Client: The target is coproporphyrinogen III oxidase from Enterococcus, possibly just one domain of it.

Its sequence is: MPKHDFTIVPHSEKLTYKDVELKDAVSVDDALILYLLDSLQWVESSWNDIFKKNIGINYYGVTFFVGEEITHLKSILESWVSLFKNAPNEFTMQKAIYPEEPFFKENILKELLSVIKLCDTALLENNVLVHYGI

The starting binder, a 90-residue miniprotein, is: GLKFADILARAKNAKDRAILEFMVRRLVKESKDAGVSPEEFVEQNYEIRPEKAEERFKYILKLAGKGGLVTNTDSIKKEIVELMKAAAAQ

Predicted complex (target, then binder):
Amino acid sequence: MPKHDFTIVPHSEKLTYKDVELKDAVSVDDALILYLLDSLQWVESSWNDIFKKNIGINYYGVTFFVGEEITHLKSILESWVSLFKNAPNEFTMQKAIYPEEPFFKENILKELLSVIKLCDTALLENNVLVHYGI
Amino acid sequence: GLKFADILARAKNAKDRAILEFMVRRLVKESKDAGVSPEEFVEQNYEIRPEKAEERFKYILKLAGKGGLVTNTDSIKKEIVELMKAAAAQ
């Protein structure tokens, strides 16, 4: 199962993918990212370079979220946490790209809450949330 | 080169076939959205994220029944470009 990585880097107007180190990153399964993908396309971001504005995640590259973009991403992830709290402990989802791959509620919530914690830290420190795709 | 349907048929099972199709079609979509050729897109992937790009491209080739047969980076790039072109034609 490919994994996406999330981390925080210092803010810079010249920030590019070359400045990203994956030290202490939070990993999220690709199956979960793909399930959320349509909602992630609502969030403004930057792809590969902080000045190259785009929308959503750079699935095969690097994504930067800053300021209100981090707040918006956090809000979407919190909504998914609330939804998944209602799920069974183990389930499958129809039309998943990974067919018959089981979702474990505890793992989903752990991954989402870990990214939400990174969002909070990045906002508090006025830094950049980084998504490192597959 | 093979038609994309013939490439997909080489996948071990229906699960691997579905993942393979999604991943290759997503490569095609993102290259088109970026306005670059398959060759340029693959080179950009290696420039931006060399270890992740190689790991993921090897995973795609494994799904396509080519696991362990293509290990050289230049050959991996060529095979992925051929997959993208086959998918774009269908």

Where does it sit?

Consultant: Against the target's loop around Tyr59 and Tyr60, its Ile97 to Pro99 loop, its Tyr17, and both ends of its chain. Every structure and outcome here is computed, and none is measured. Each trial makes swaps in the parent, the best binder so far, and is compared with it.

Client: The first trial is Ile19 to Val, in helix 2. The isoleucine rests against target Tyr98. Is the swap beneficial?

Consultant: It is predicted to be inconsequential, so the parent stays. Valine reaches target Ile97 and Tyr98, suggesting that a smaller hydrophobic group suffices.

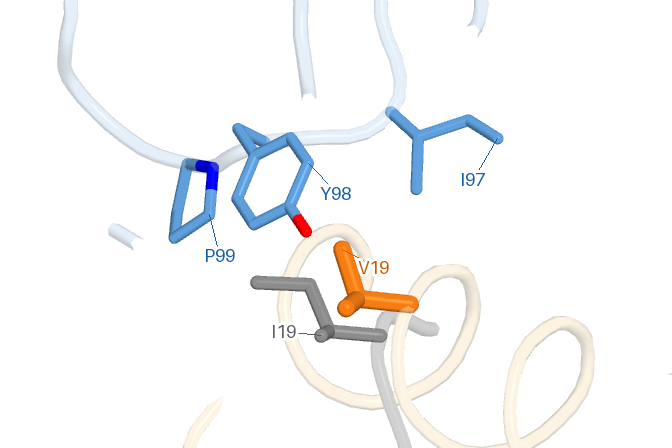
Ile19 to Val by target Ile97, Tyr98 and Pro99, with the old side chain gray, the new orange and target residues blue. These views use one predicted model apiece and draw its polar contacts as dashes; the text counts only contacts that most of the models share.

Client: Met23 to Phe, where the methionine's backbone hydrogen-bonds to target Tyr60. Up, down or flat?

Consultant: Predicted binding is up, and this becomes the parent. The backbone bond persists, and binder Phe41 and Arg49 now touch target Tyr60, though binder Arg56 leaves it. The rigid ring may help organize the packing around that tyrosine.

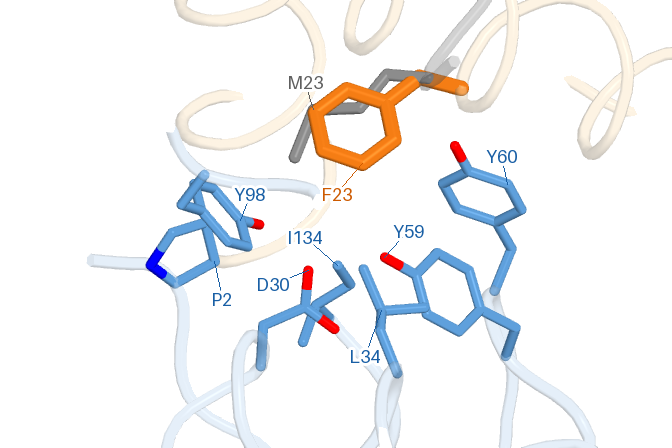
Met23 to Phe near target Leu34, Tyr59 and Tyr60.

Client: Ile48 to Thr with Lys52 to Glu. The isoleucine touches target Tyr17 and Asn48; the lysine salt-bridges to target Asp5 and hydrogen-bonds to the backbone of target Lys3 and Gly133. What do these swaps do?

Consultant: They severely impair predicted binding, and the model cannot place the binder reliably. Glutamate could repel target Asp5, but either swap may be responsible.

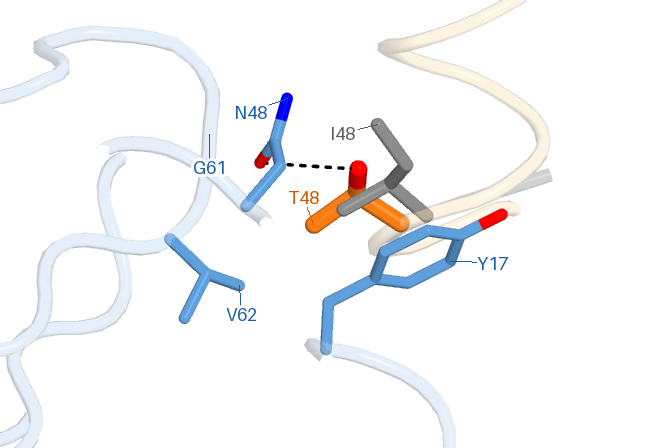
Ile48 to Thr near target Tyr17 and Asn48.

Client: If Lys52 to Asn, at that same salt bridge, were the only difference from the parent, would binding hold?

Consultant: No, it is predicted to fall sharply. Asparagine touches only target Ile134, probably being too short, and lacking the charge, to do lysine's job. Binder Arg49 takes over the bridge to target Asp5 but leaves target Tyr60.

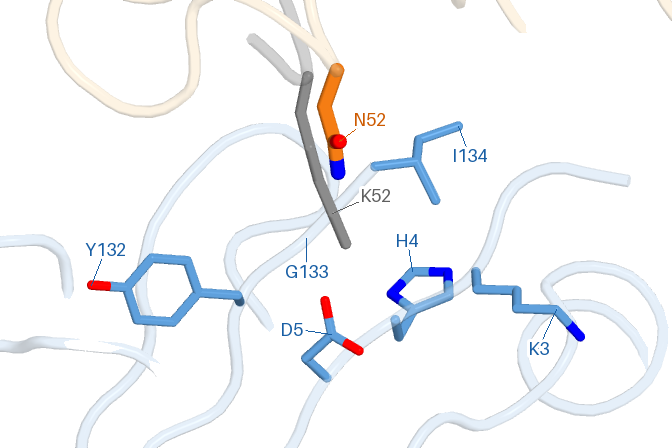
Lys52 to Asn near target Lys3, Asp5, Gly133 and Ile134.

Client: Phe23 bonds to target Tyr60 through its backbone. What happens with Phe23 to Val?

Consultant: Predicted binding deteriorates greatly. The backbone bond survives, and the contacts explain little. Valine may fill less space than methionine or phenylalanine, and its branching suits a helix poorly.

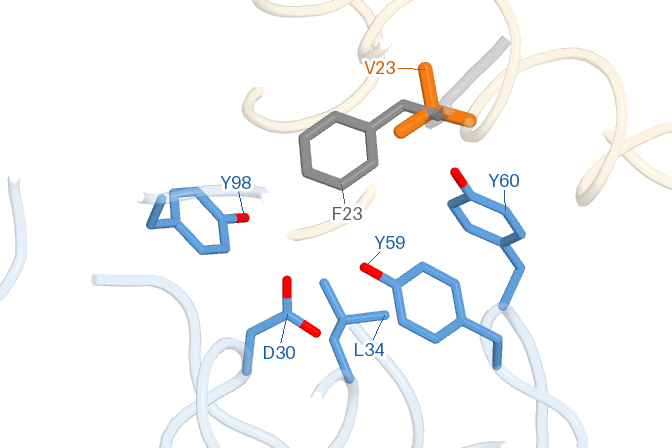
Phe23 to Val near target Leu34, Tyr59 and Tyr60.

Client: Glu30 to Gln, Arg49 to Glu and Arg56 to Leu. Glu30 hydrogen-bonds to the backbone of target Tyr59 and Tyr60, Arg49 to that of target Tyr60 and Ile134, and Arg56 touches target Pro2 and Ile134. Gain, loss or neutral?

Consultant: Neutral in the prediction, so the parent stays. Gln30 bonds to target Asn58 and Tyr60, Glu49 bonds to the backbone of target Gly61 and Gly133, and Leu56 meets target Tyr60 and Ile134. The original charges seem dispensable, although the effects could offset one another.

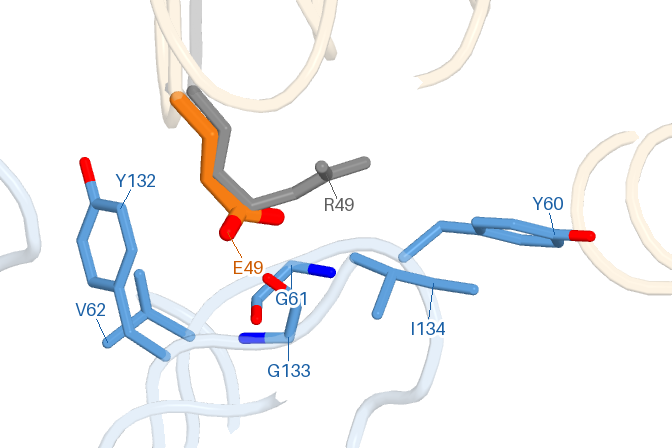
Arg49 to Glu near target Gly61, Tyr132 and Gly133.

Client: Is Glu30 to Asp beneficial, at the position that bonds to the target's Tyr59 and Tyr60 backbone?

Consultant: No, it is predicted to be highly detrimental. Aspartate still touches target Tyr60, but the hydrogen bonds vanish. With the same charge and one carbon fewer, it probably lacks the reach.

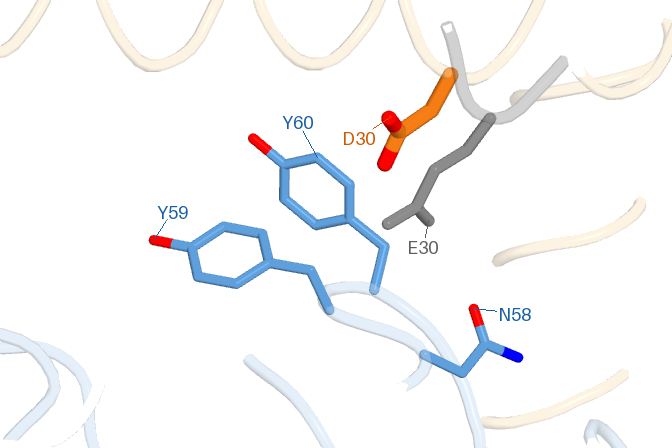
Glu30 to Asp beside target Asn58, Tyr59 and Tyr60.

Client: Lys15 to Gln, Arg26 to Thr and Arg56 to Trp. Lys15 touches target Pro99, Arg26 bonds to the target's Ile57 backbone and lies along its Tyr59 and Tyr60, and Arg56 touches target Pro2 and Ile134. Which way does binding go?

Consultant: Far down, by prediction. Gln15 keeps its contact and Trp56 adds target Tyr60, but Thr26 loses target Ile57 and Tyr59. Shortening position 26 is a plausible cause, though it is not isolated.

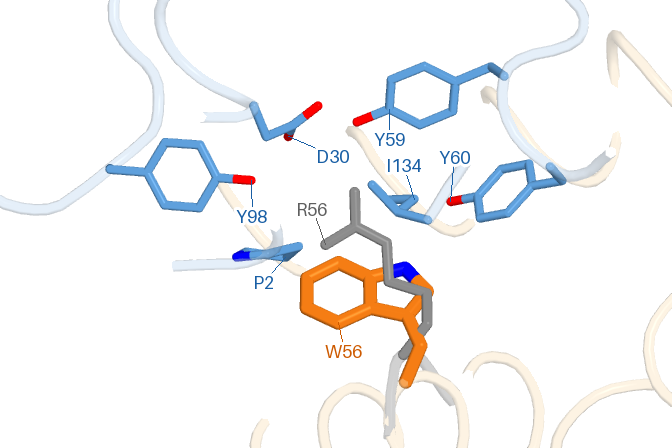
Arg56 to Trp near target Pro2, Tyr60 and Ile134.

Client: Arg26 bonds to target Ile57, and Ile48 touches target Tyr17 and Asn48. Explain the effect of Arg26 to Gln with Ile48 to Arg.

Consultant: They strongly impair modelled binding. Gln26 lacks the hydrogen bond, and while Arg48 keeps the same neighbors, binder Glu47 loses target Tyr17. The shorter reach at 26 or the bulky charge at 48 could be the reason.

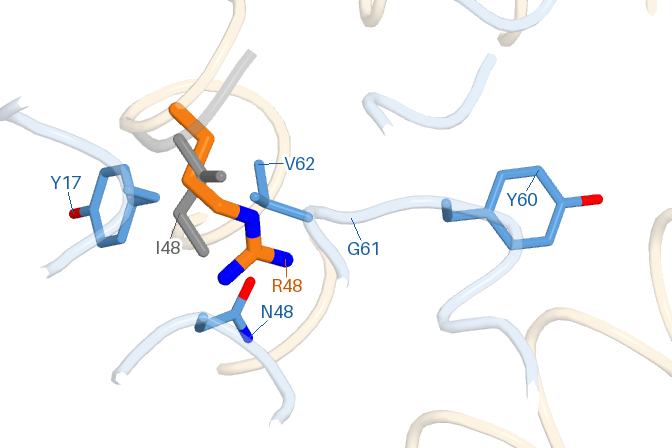
Ile48 to Arg near target Tyr17 and Asn48.

Client: Asn45 to Phe, Ile48 to Tyr and Pro50 to Val. Asn45 grazes target Tyr60, Ile48 meets target Tyr17 and Asn48, and Pro50 has no lasting contact. Would binding stay the same?

Consultant: No, a large decrease is predicted. Phe45 settles against target Tyr60 while binder Phe41 and Arg49 lose their packing there, and Tyr48 meets target Tyr17, Val62 and Tyr132. The rings may crowd the site, or removing proline may loosen the binder's loop.

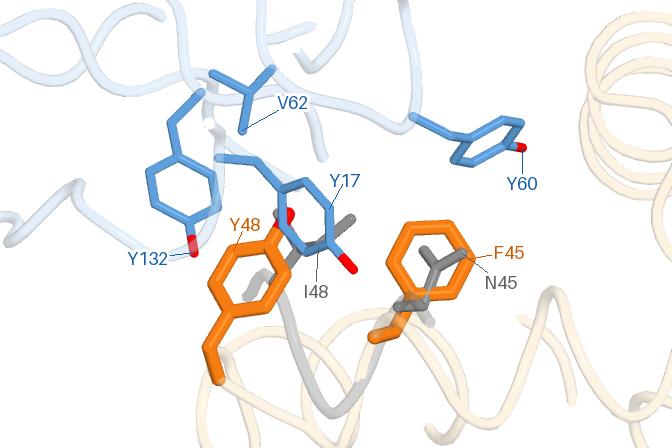
Ile48 to Tyr and Asn45 to Phe near target Tyr17, Tyr60 and Tyr132, with the old binder laid onto the new pose.

Client: What happens with Ile48 to Leu alone, where isoleucine sits against target Tyr17 and Asn48?

Consultant: Binding is expected to deteriorate steeply. Leucine keeps target Tyr17 but trades Asn48 for Gly61 and Val62, and binder Arg49 loses target Tyr60. These side chains are isomers, so shape seems to matter beyond hydrophobicity.

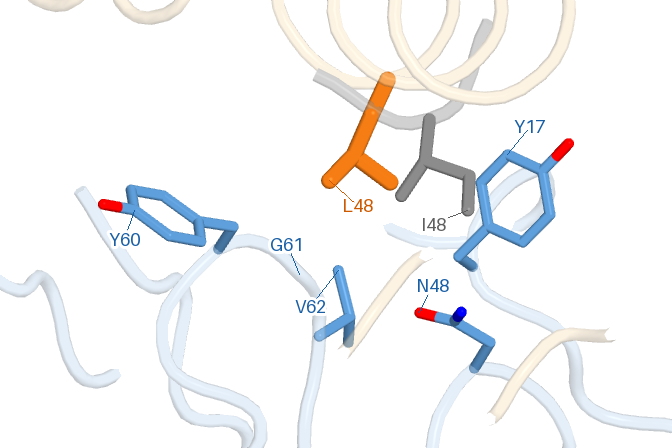
Ile48 to Leu near target Tyr17, Asn48, Gly61 and Val62.

Client: Ile19 to Ala, Tyr59 to Gln and Glu79 to Gln. Ile19 touches target Ile97 and Tyr98; the other two binder residues make no persistent contact. How would you label this variant?

Consultant: A predicted gain, and all three swaps carry forward. Ala19 keeps only target Ile97, while binder Phe22, Phe23 and Glu30 pick up target Leu37, Ile97 and Trp47, respectively. Less bulk may let helix 2 settle closer, but no single swap can take the credit.

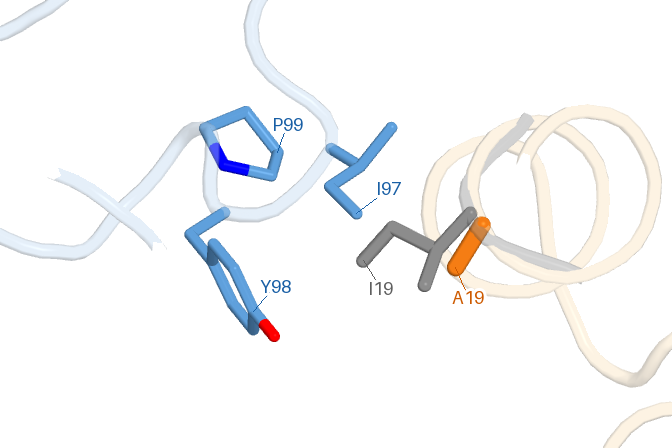
Ile19 to Ala beside target Ile97, Tyr98 and Pro99.

Client: Arg49 bonds to the backbone of target Tyr60 and Ile134. Does Arg49 to Gln benefit binding?

Consultant: It makes little predicted difference, and the parent stays. Glutamine bonds to the backbone of target Gly61 and Gly133, as glutamate does. This stretch apparently accommodates various long polar side chains.

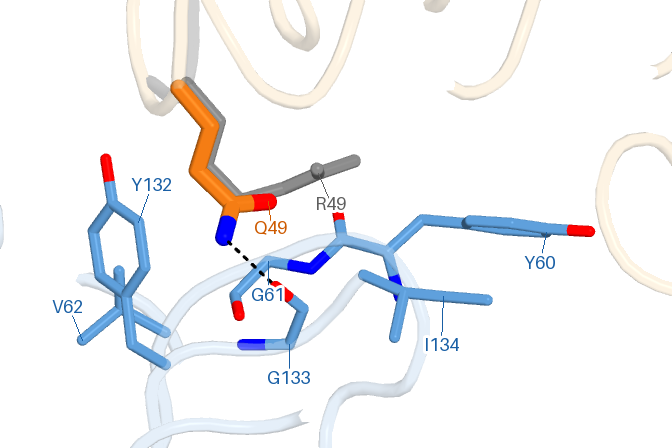
Arg49 to Gln near target Tyr60, Gly61 and Gly133.

Client: Lys15 to Arg with Leu27 to Ala. The old residues touch target Pro99 and Tyr60, respectively. Up, down or flat?

Consultant: Up in the model, and both swaps join the parent. Each keeps its partner, so the contacts do not explain the change. Alanine favors helices and might give target Tyr60 more room, but the arginine could matter as much.

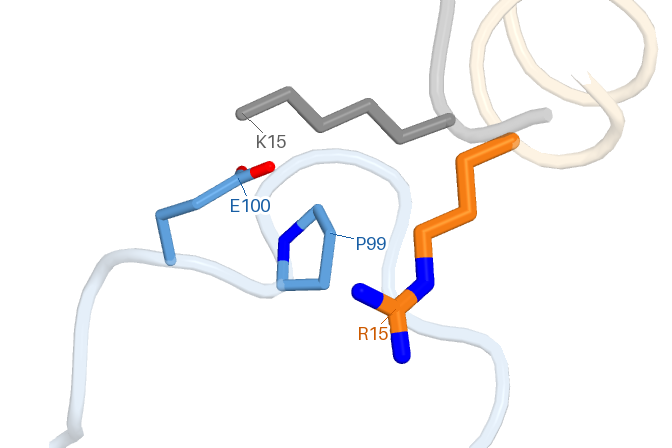
Lys15 to Arg beside target Pro99 and Glu100.

Client: Lys52 still links target Lys3, Asp5 and Gly133. What does Lys52 to Asn do in this parent?

Consultant: It impairs predicted binding, though less severely than before. Asparagine merely brushes target Ile134, and binder Arg49 again abandons target Tyr60 for Asp5. That substitute bridge seems not to make up for the lysine.

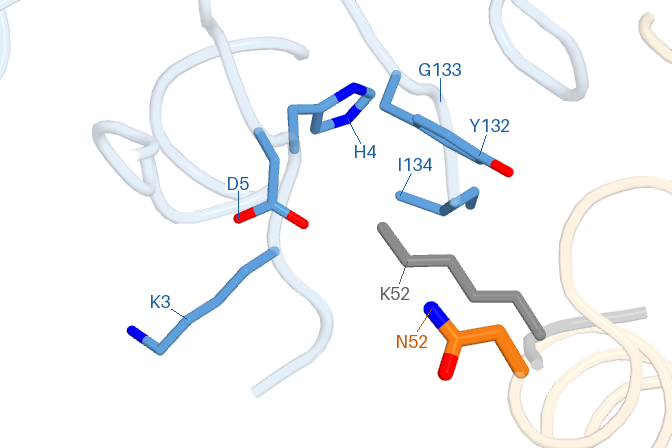
Lys52 to Asn near target Lys3, Asp5, Gly133 and Ile134.

Client: Phe23 to Tyr, Glu30 to Val and Lys52 to Thr. Phe23 touches target Tyr59 and Ile97, Glu30 bonds to the target's tyrosine loop, and Lys52 bridges to target Asp5. Would binding be unchanged?

Consultant: No, it is predicted to drop a long way. Tyr23 loses target Tyr59, Val30 only touches target Tyr60, and Thr52 grazes target Ile134. The missing polar bonds at 30 and 52 are a likely cause, so tyrosine itself cannot be judged.

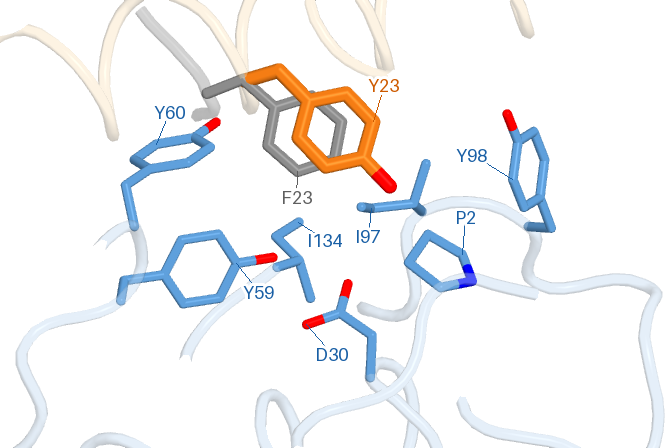
Phe23 to Tyr near target Tyr59, Tyr60 and Ile97.

Client: Ala27 touches target Tyr60, and Ile48 touches target Tyr17 and Asn48. What happens with Ala27 to Val plus Ile48 to Thr?

Consultant: Modelled binding deteriorates considerably. Val27 still touches target Tyr60, but binder Phe41 no longer does, and Thr48 keeps only target Tyr17. Branching in helix 2 or a smaller, more polar residue at 48 might each contribute.

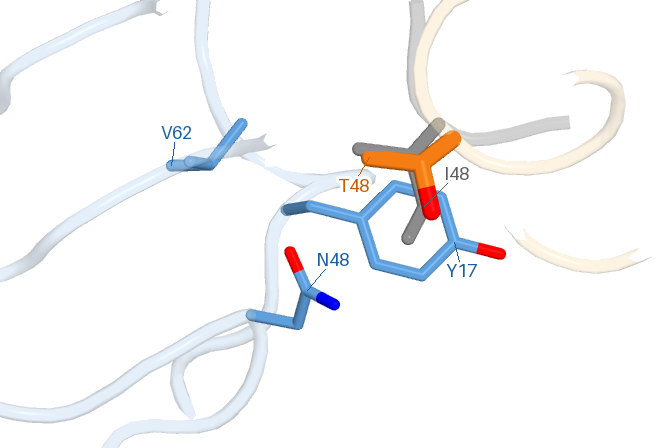
Ile48 to Thr near target Tyr17, Asn48 and Val62.

Client: Glu30 to Leu, Glu47 to Gln and Lys52 to Arg. Glu30 bonds to the target's Tyr59 and Tyr60 backbone, Glu47 to its Tyr17, and Lys52 to its Lys3, Asp5 and Gly133. Gain, loss or neutral?

Consultant: A large predicted loss. Gln47 keeps its hydrogen bond, Leu30 has no polar group to offer, and Arg52 lies against target Leu22, without lysine's partners. Positive charge alone may not suffice at 52, though the other swaps cloud that reading.

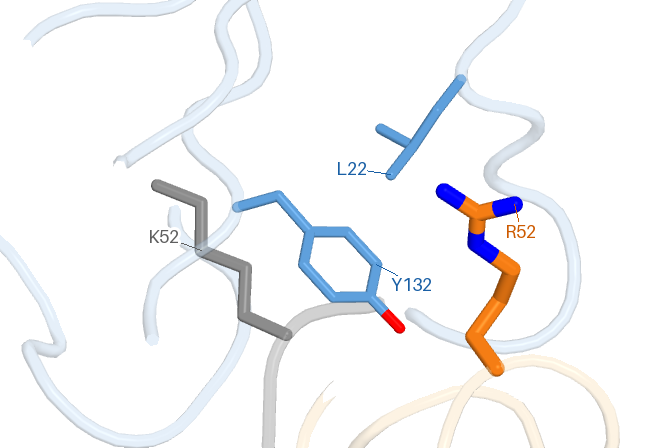
Lys52 to Arg with target Leu22 and Tyr132, the old binder laid onto the new pose.

Client: Glu30 to Met, Ala34 to Lys and Lys52 to Tyr. Glu30 bonds to the target's tyrosine loop, Ala34 skims its Trp47 and Asn54, and Lys52 bridges to its Asp5. Is the combination beneficial?

Consultant: No, it is predicted to be very detrimental, and no dependable binding arrangement emerges. There are no new contacts to interpret, but losing both Glu30 and Lys52 could plausibly account for it.

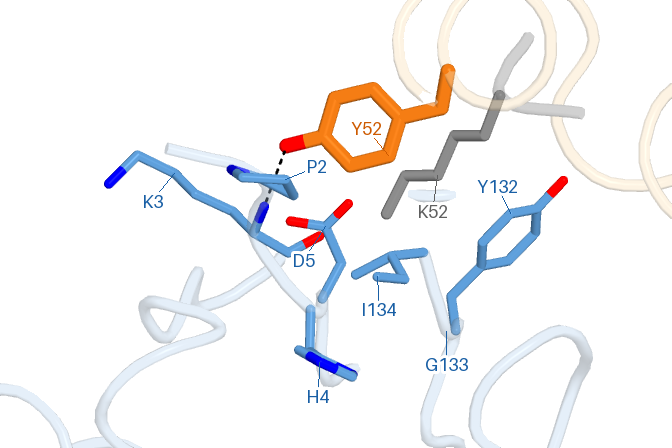
Lys52 to Tyr near target Lys3, Asp5 and Ile134.

Client: Which design is best overall?

Consultant: The one carrying Lys15 to Arg, Ile19 to Ala, Met23 to Phe, Leu27 to Ala, Tyr59 to Gln and Glu79 to Gln. It is predicted to bind far better than the starting design, with a confidently modelled interface.

Its sequence is: GLKFADILARAKNARDRAALEFFVRRAVKESKDAGVSPEEFVEQNYEIRPEKAEERFKQILKLAGKGGLVTNTDSIKKQIVELMKAAAAQ

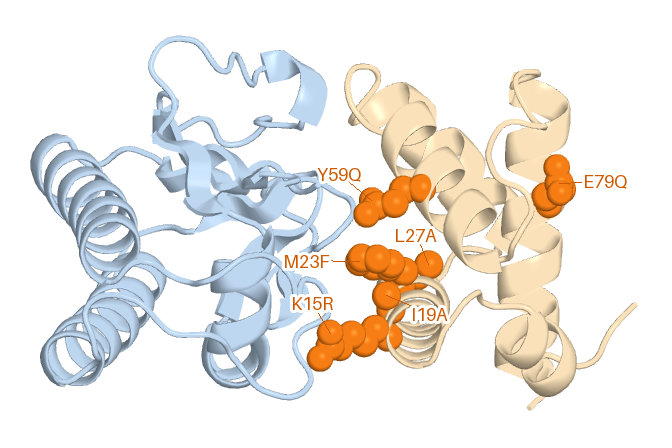
The whole final complex, target pale blue and binder pale orange, with side chains that differ from the start as orange spheres.

Client: So what does this target want from a binder?

Consultant: The predictions favor a helix lying along the target's Tyr59 and Tyr60. On the binder, that means phenylalanine at 23 beside Phe22, arginine at 26, and a side chain at 30 long and polar enough to bond to the target's backbone: glutamate or perhaps glutamine. They also favor isoleucine at 48 against target Tyr17 and Asn48, and lysine at 52 linking target Asp5 with backbone at both chain ends.

Alanine at 19 and 27 and arginine at 15 fare well, though only in combinations, and position 49 accepts several long polar residues. The predictions argue against valine at 23, shortening position 30, reshaping Ile48 or replacing Lys52. Even conservative swaps, such as glutamate to aspartate or isoleucine to leucine, can cost much of the predicted binding.